# Editing a helical minibinder against a PTS EIIA domain

The target is a PTS EIIA type-4 domain-containing protein, and the sequence used here may be a single domain of it. The binding site is a largely helical surface, bordered by loops, that mixes hydrophobic and charged side chains.

Target sequence: MQIIVTGHGNFATGIESTVKLLAGSIQNVSYIDFTGEMSEDDIAKKFKEQVAKDNQTLFFCDLLGGTPFKQAVMYKANNPTADIEVICGCNVGSLLEVALPGFSNYKVTDDLAKELIKSSKAGIRQFGVKNQSVTELTDGEGI

Starting minibinder, 63 residues: GIQELIEILERVEAENIEDERIELLVEAARIFAKIGQEKDLKDIIELLEKVVAEKRAEQAANQ

A model of the two together, with the target as the first chain:
């Protein structure tokens, strides 16, 4: 099972830079930028090459409806027997929490996607605002 | 465009075509239509038409 982090400009390599600084490398995670010099075919080819290494693939995209998201959705639709999921709008915190310990225990990419989304949402907070985010994070609250 | 998507959906319903890929591509088409990115919507529709044509051929062969 693998994660392809992908997005516009240096989104993917920017996330990779943060991961390297804080934790070193995360196993089975790759980083593919969509830059201004690339065509849609260029990123589609990179996706095909990377998915060929492991057909259980989660695409971790920057933006809903962006070119990386579009190409990932089209790849999933063209490969109906592959275990492929596509998510967007998640954050580096989710990769550190969910992906860094390893994700070999997930049987299907849908379960990994759900945990990444849950972790991302839990990390979205305004400091000093009560009740919602803190309550959700402390559902198993200790002292 | 959007008119092409409507025509495909009418055909899918009328011919009782069911496929998981069709469902995914319809969801994608709705996203790109809502965002207003006409080129991206067109590319999704072209793929959707291909999948529908494949499924129609399969249904005809199984009759």

The site runs along target helix residues F69, K70, V73, M74, K76, A77 and N78, with loop residues L64 and G65 at one end, P80 at the other, and E40 nearby. From the binder's second helix, R21, L24 and L25 cover the A77 end, while I31 and F32 meet the F69 end. From its third helix, I44 and L47 rest on target M74, D40 and D43 form salt bridges with target K70, and K39 pairs with target E40.

All structures and binding changes are computational predictions, unconfirmed by measurement. Each variant is made from, and compared with, the best design so far, the incumbent.

## Variant 1

With I to L at position 35 and I to V at position 45, predicted affinity rises relative to the starting design. Binder residue 35 only grazes target L64 and G65 before and after, and residue 45 makes no lasting contact. Elsewhere, binder R21 trades packing on target A77 for a hydrogen bond to its backbone, and binder Q37 gains one to the backbone of target G65. A small adjustment in fit may be responsible, though neither edit can be credited alone. Both are carried forward.

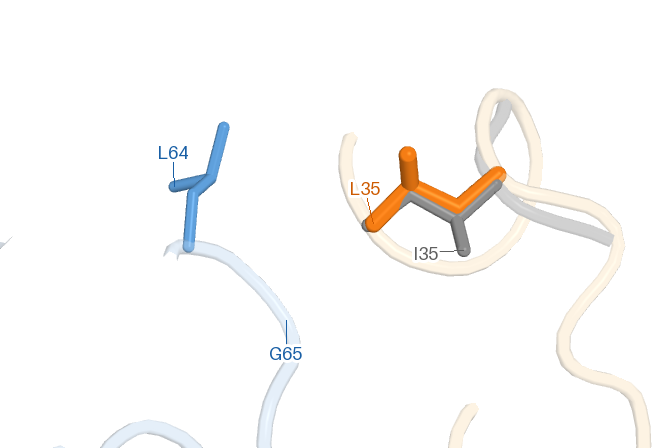
I to L at position 35 beside target L64 and G65, with the old side chain gray, the new one orange and target residues blue. Only one of the repeated predictions is pictured each time, with dashes for its possible hydrogen bonds; the text goes by what most predictions agree on, which may be fewer bonds.

## Variant 2

With L to H at position 35, K to H at position 39 and I to W at position 44, the modelled complex seems much more loosely bound. In the incumbent, K39 pairs with target E40 and I44 lies against target M74. The variant cannot be placed reliably, so its contacts are unknown. A mostly neutral histidine could forfeit the salt bridge, and tryptophan could crowd the methionine.

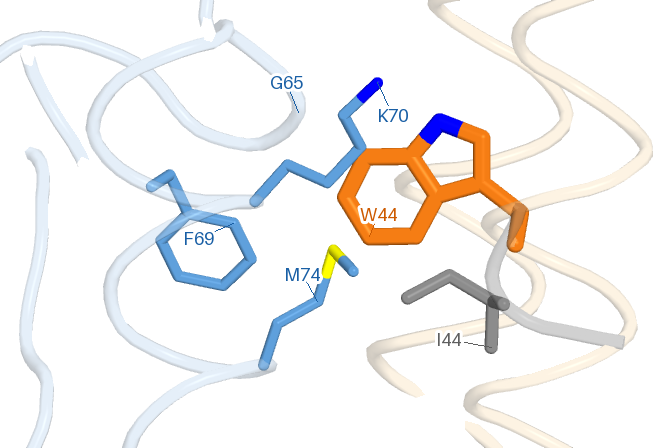
I to W at position 44, with target G65, F69, K70 and M74.

## Variant 3

The computed verdict on E to P at position 20, R to Q at position 30 and K to Q at position 42 is greatly reduced binding. None of these positions steadily touches the target in either design, yet binder F32 loses its packing against target F69. The effect is presumably indirect, perhaps through proline altering the start of the binder's second helix.

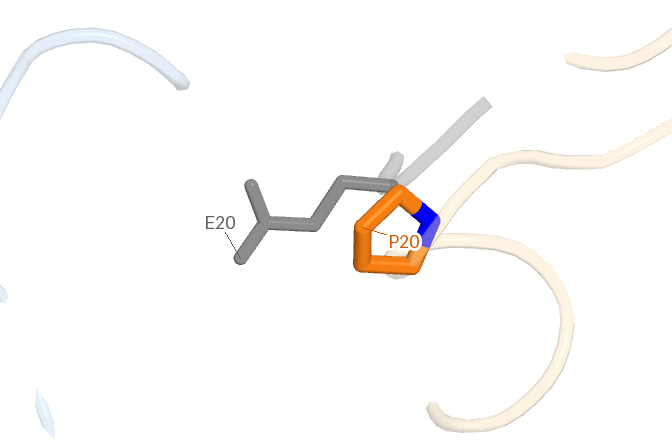
E to P at position 20, with no target residue near enough to draw.

## Variant 4

Combining R to Y at position 21, I to Y at position 31 and D to Y at position 43 appears highly detrimental to predicted binding. The original residues supply, respectively, the hydrogen bond to target A77, packing on target L64 and F69, and a salt bridge to target K70. No dependable binding mode emerges. Tyrosine cannot replace the aspartate's charge, and the rings may be too bulky.

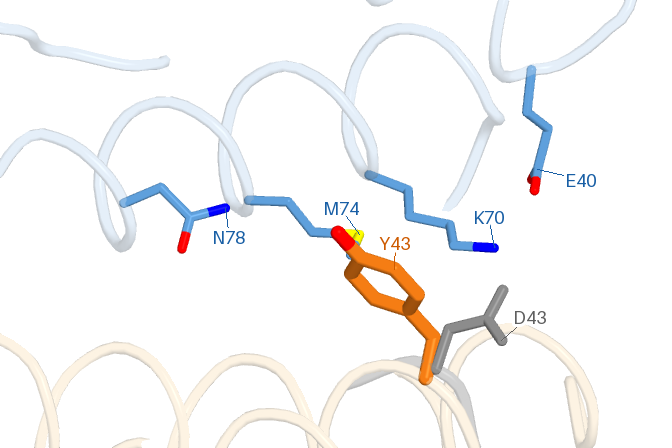
D to Y at position 43, overlaid on the incumbent's pose, with target E40, K70, M74 and N78.

## Variant 5

The variant with I to L at position 2, V to I at position 12 and I to V at position 31 is predicted to bind far more tightly than the incumbent. Positions 2 and 12, in the binder's first helix, have no stable target contact before or after. The shorter V31 keeps target L64 but gives up F69, while binder L24 extends its packing from target K76 to V73 and A77.

Trimming position 31 may let the second helix settle closer to those hydrophobic residues, but repacking by the first-helix edits could matter too. All three edits pass into the new incumbent.

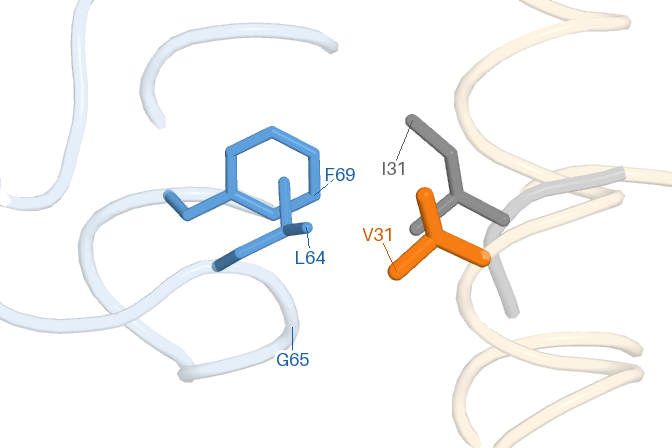
I to V at position 31, with target L64, G65 and F69.

## Variant 6

For L to R at position 24 with L to Y at position 47, predicted affinity falls steeply. The incumbent's L24 covers target V73, K76 and A77, and its L47 meets target M74 and N78. The variant's placement is uncertain, but arginine would bring charge to a mostly nonpolar patch beside a lysine, and tyrosine would need extra room.

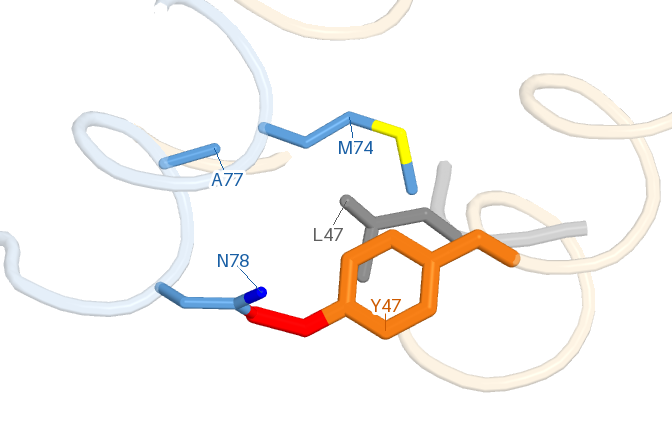
L to Y at position 47, with target M74, A77 and N78.

## Variant 7

With V to H at position 31 and L to N at position 47, the modelled complex seems far more loosely bound. Both edits put polar groups where the binder had aliphatic contacts, against target L64 and M74 respectively. Poorer hydrophobic burial is plausible, though there is no trustworthy pose to check it against.

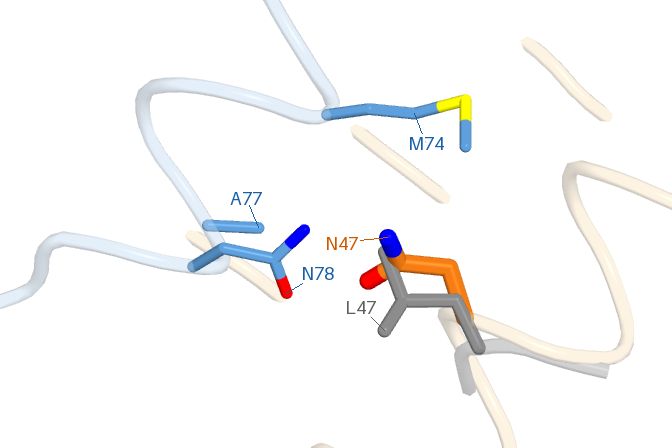
L to N at position 47, with target M74, A77 and N78.

## Variant 8

The prediction for L to W at position 24 and A to L at position 28 is sharply reduced binding. Binder L24 already sits against target V73, K76 and A77, and binder A28 just brushes target F69 and V73. Enlarging both leaves no convincing docked arrangement. The alanine's light contact need not mean there is space to fill.

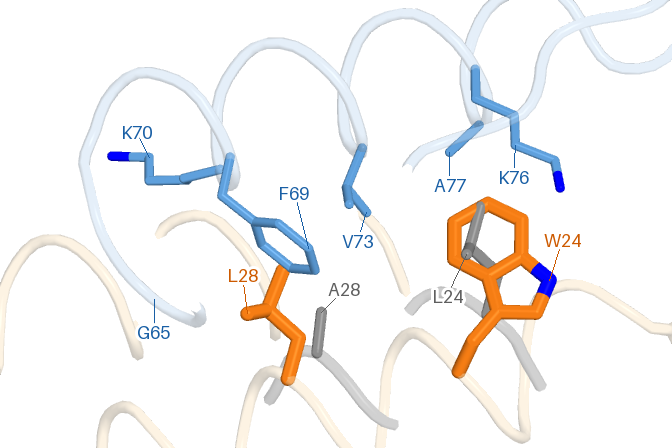
L to W at position 24 and A to L at position 28, with target residues including F69, V73, K76 and A77.

## Variant 9

Together, E to P at position 20, A to G at position 29 and K to E at position 55 appear very detrimental to computed binding. Neither the old nor the new residues hold a target contact, but binder R21 slips from hydrogen bonding with target A77 to simple packing. Proline restricts the backbone and glycine loosens it, so the second helix may be disturbed.

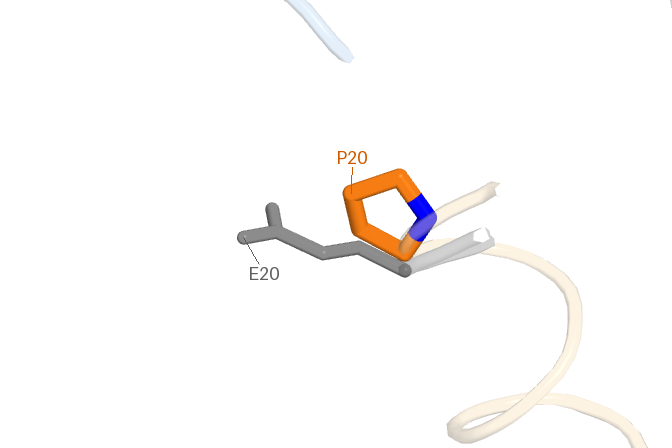
E to P at position 20, with no target residue within drawing range.

## Variant 10

The variant with R to Y at position 21, V to M at position 31 and L to A at position 35 is expected to bind much less tightly than the incumbent. Its interface cannot be defined with confidence. Tyrosine may fail to reproduce the arginine's hydrogen bond to target A77, while the other edits reshape the surface facing target L64.

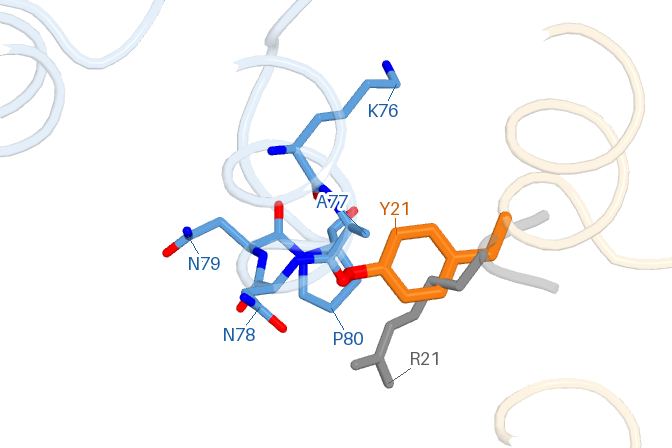
R to Y at position 21, with target K76 through P80.

## Variant 11

For E to T at position 18, E to P at position 20 and Q to S at position 37, predicted affinity drops a long way. Of the original residues, only Q37 engages the target, reaching from a binder loop to the backbone of G65. The new pose is unreliable, but serine may be too short for that hydrogen bond. The proline is also suspect, although it has never been tested alone.

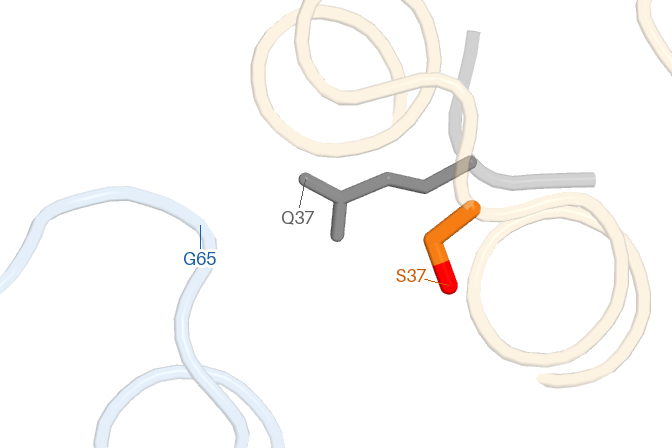
Q to S at position 37, overlaid on the incumbent's pose, with target G65.

## Variant 12

With R to Q at position 21 and I to E at position 44, the computed complex seems much more loosely held, and has no well-defined geometry. Glutamine has less reach than arginine toward target A77 and P80. Glutamate would put a charge against target M74 where isoleucine packed, probably at a cost in desolvation.

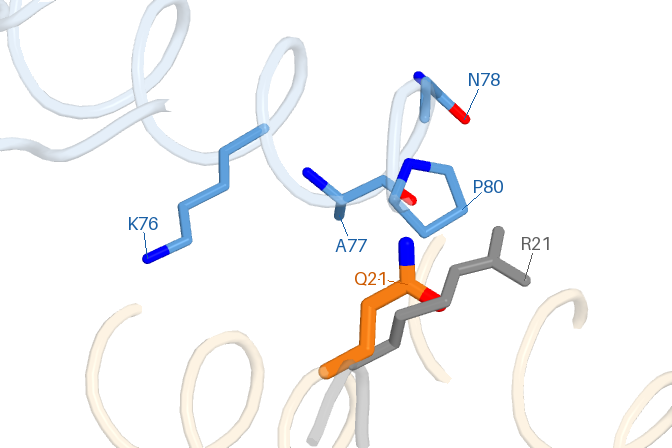
R to Q at position 21, overlaid on the incumbent's pose, with target K76, A77, N78 and P80.

## Variant 13

The modelled verdict on A to L at position 28, L to F at position 35 and K to L at position 39 is greatly reduced binding. All three original residues touch the target only lightly; in this incumbent, K39 merely skims target K70. With no credible pose the cause stays open, but crowding at position 28 would fit variant 8 as well.

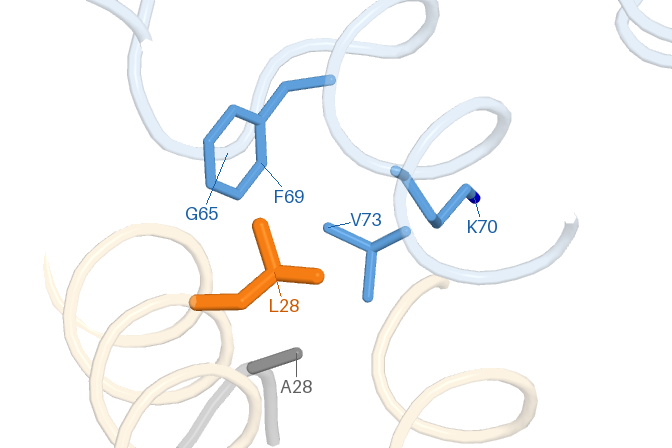
A to L at position 28, with target G65, F69, K70 and V73.

## Variant 14

Combining L to Y at position 24, V to L at position 31 and K to Y at position 39 appears strongly detrimental to predicted binding. Binder Y24 keeps target V73 and K76 but loses A77, binder L31 adds target F69 to L64, and binder Y39 finds no steady partner. This partly reverses the contact changes of variant 5, suggesting that seating position 24 matters more than reaching F69 from position 31.

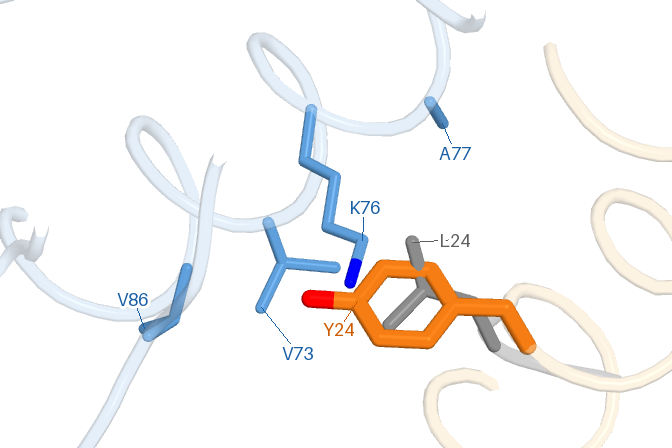
L to Y at position 24, with target V73, K76, A77 and V86.

## Variant 15

The variant with R to Q at position 30 and E to Q at position 49 is predicted to bind less tightly than the incumbent. Neither position has a persistent target contact before or after. Even so, binder R21 exchanges its hydrogen bond to target A77 for packing, and binder L47 loses target N78. The contacts do not explain how the edits cause these shifts.

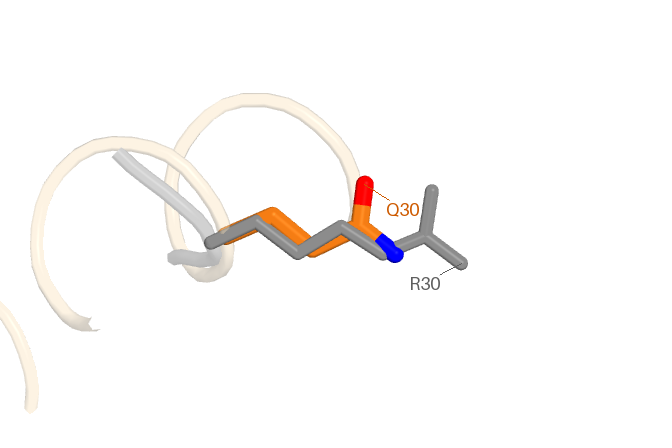
R to Q at position 30, with no target residue close enough to show.

## Variant 16

For L to A at position 25, V to S at position 31 and L to Y at position 47, predicted affinity falls heavily. The incumbent uses these side chains against target A77, L64 and the M74 and N78 pair, respectively. The variant finds no secure placement. Alanine and serine probably offer too little nonpolar surface, and tyrosine may fit poorly.

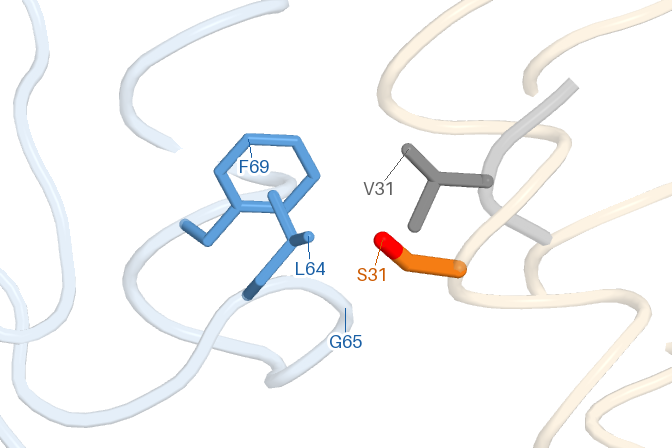
V to S at position 31, overlaid on the incumbent's pose, with target L64, G65 and F69.

## What this target wants

The best design is variant 5, predicted to bind far better than the start. Its accumulated edits give it L2, I12, V31, L35 and V45.

Final sequence: GLQELIEILERIEAENIEDERIELLVEAARVFAKLGQEKDLKDIVELLEKVVAEKRAEQAANQ

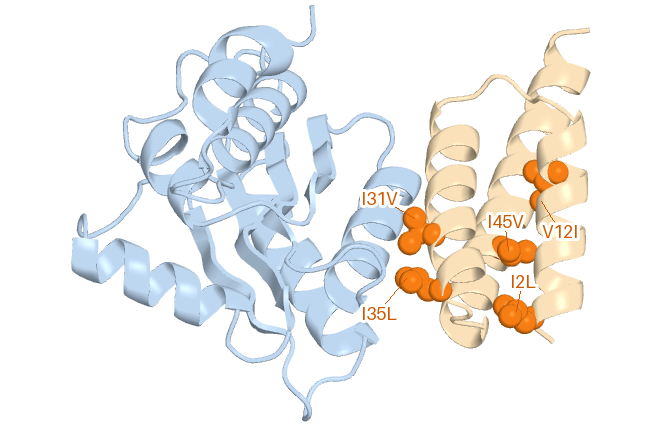
The whole final complex, with the target pale blue, the binder pale orange and side chains that differ from the start as orange spheres.

The predictions favor a mostly aliphatic binding face of modest size: L24 across target V73, K76 and A77, L25 on A77, V31 on L64, and I44 and L47 on M74. Binder F32 supplies the aromatic contact with target G65, F69 and K70, though it was never varied.

Around that face, the favored design has long hydrogen-bond donors, R21 and Q37, reaching the target backbone at A77 and G65. Its acidic D40 and D43 pair with target K70, despite lying near target E40.

The predictions disfavor variants that add large rings to the interface, enlarge binder A28, or make hydrophobic contacts polar or charged. Edits away from the interface also deserve caution, particularly proline or glycine in the second helix and swaps of charged residues for glutamine. Every variant combines edits, so these preferences are firmer for the face as a whole than for any single position.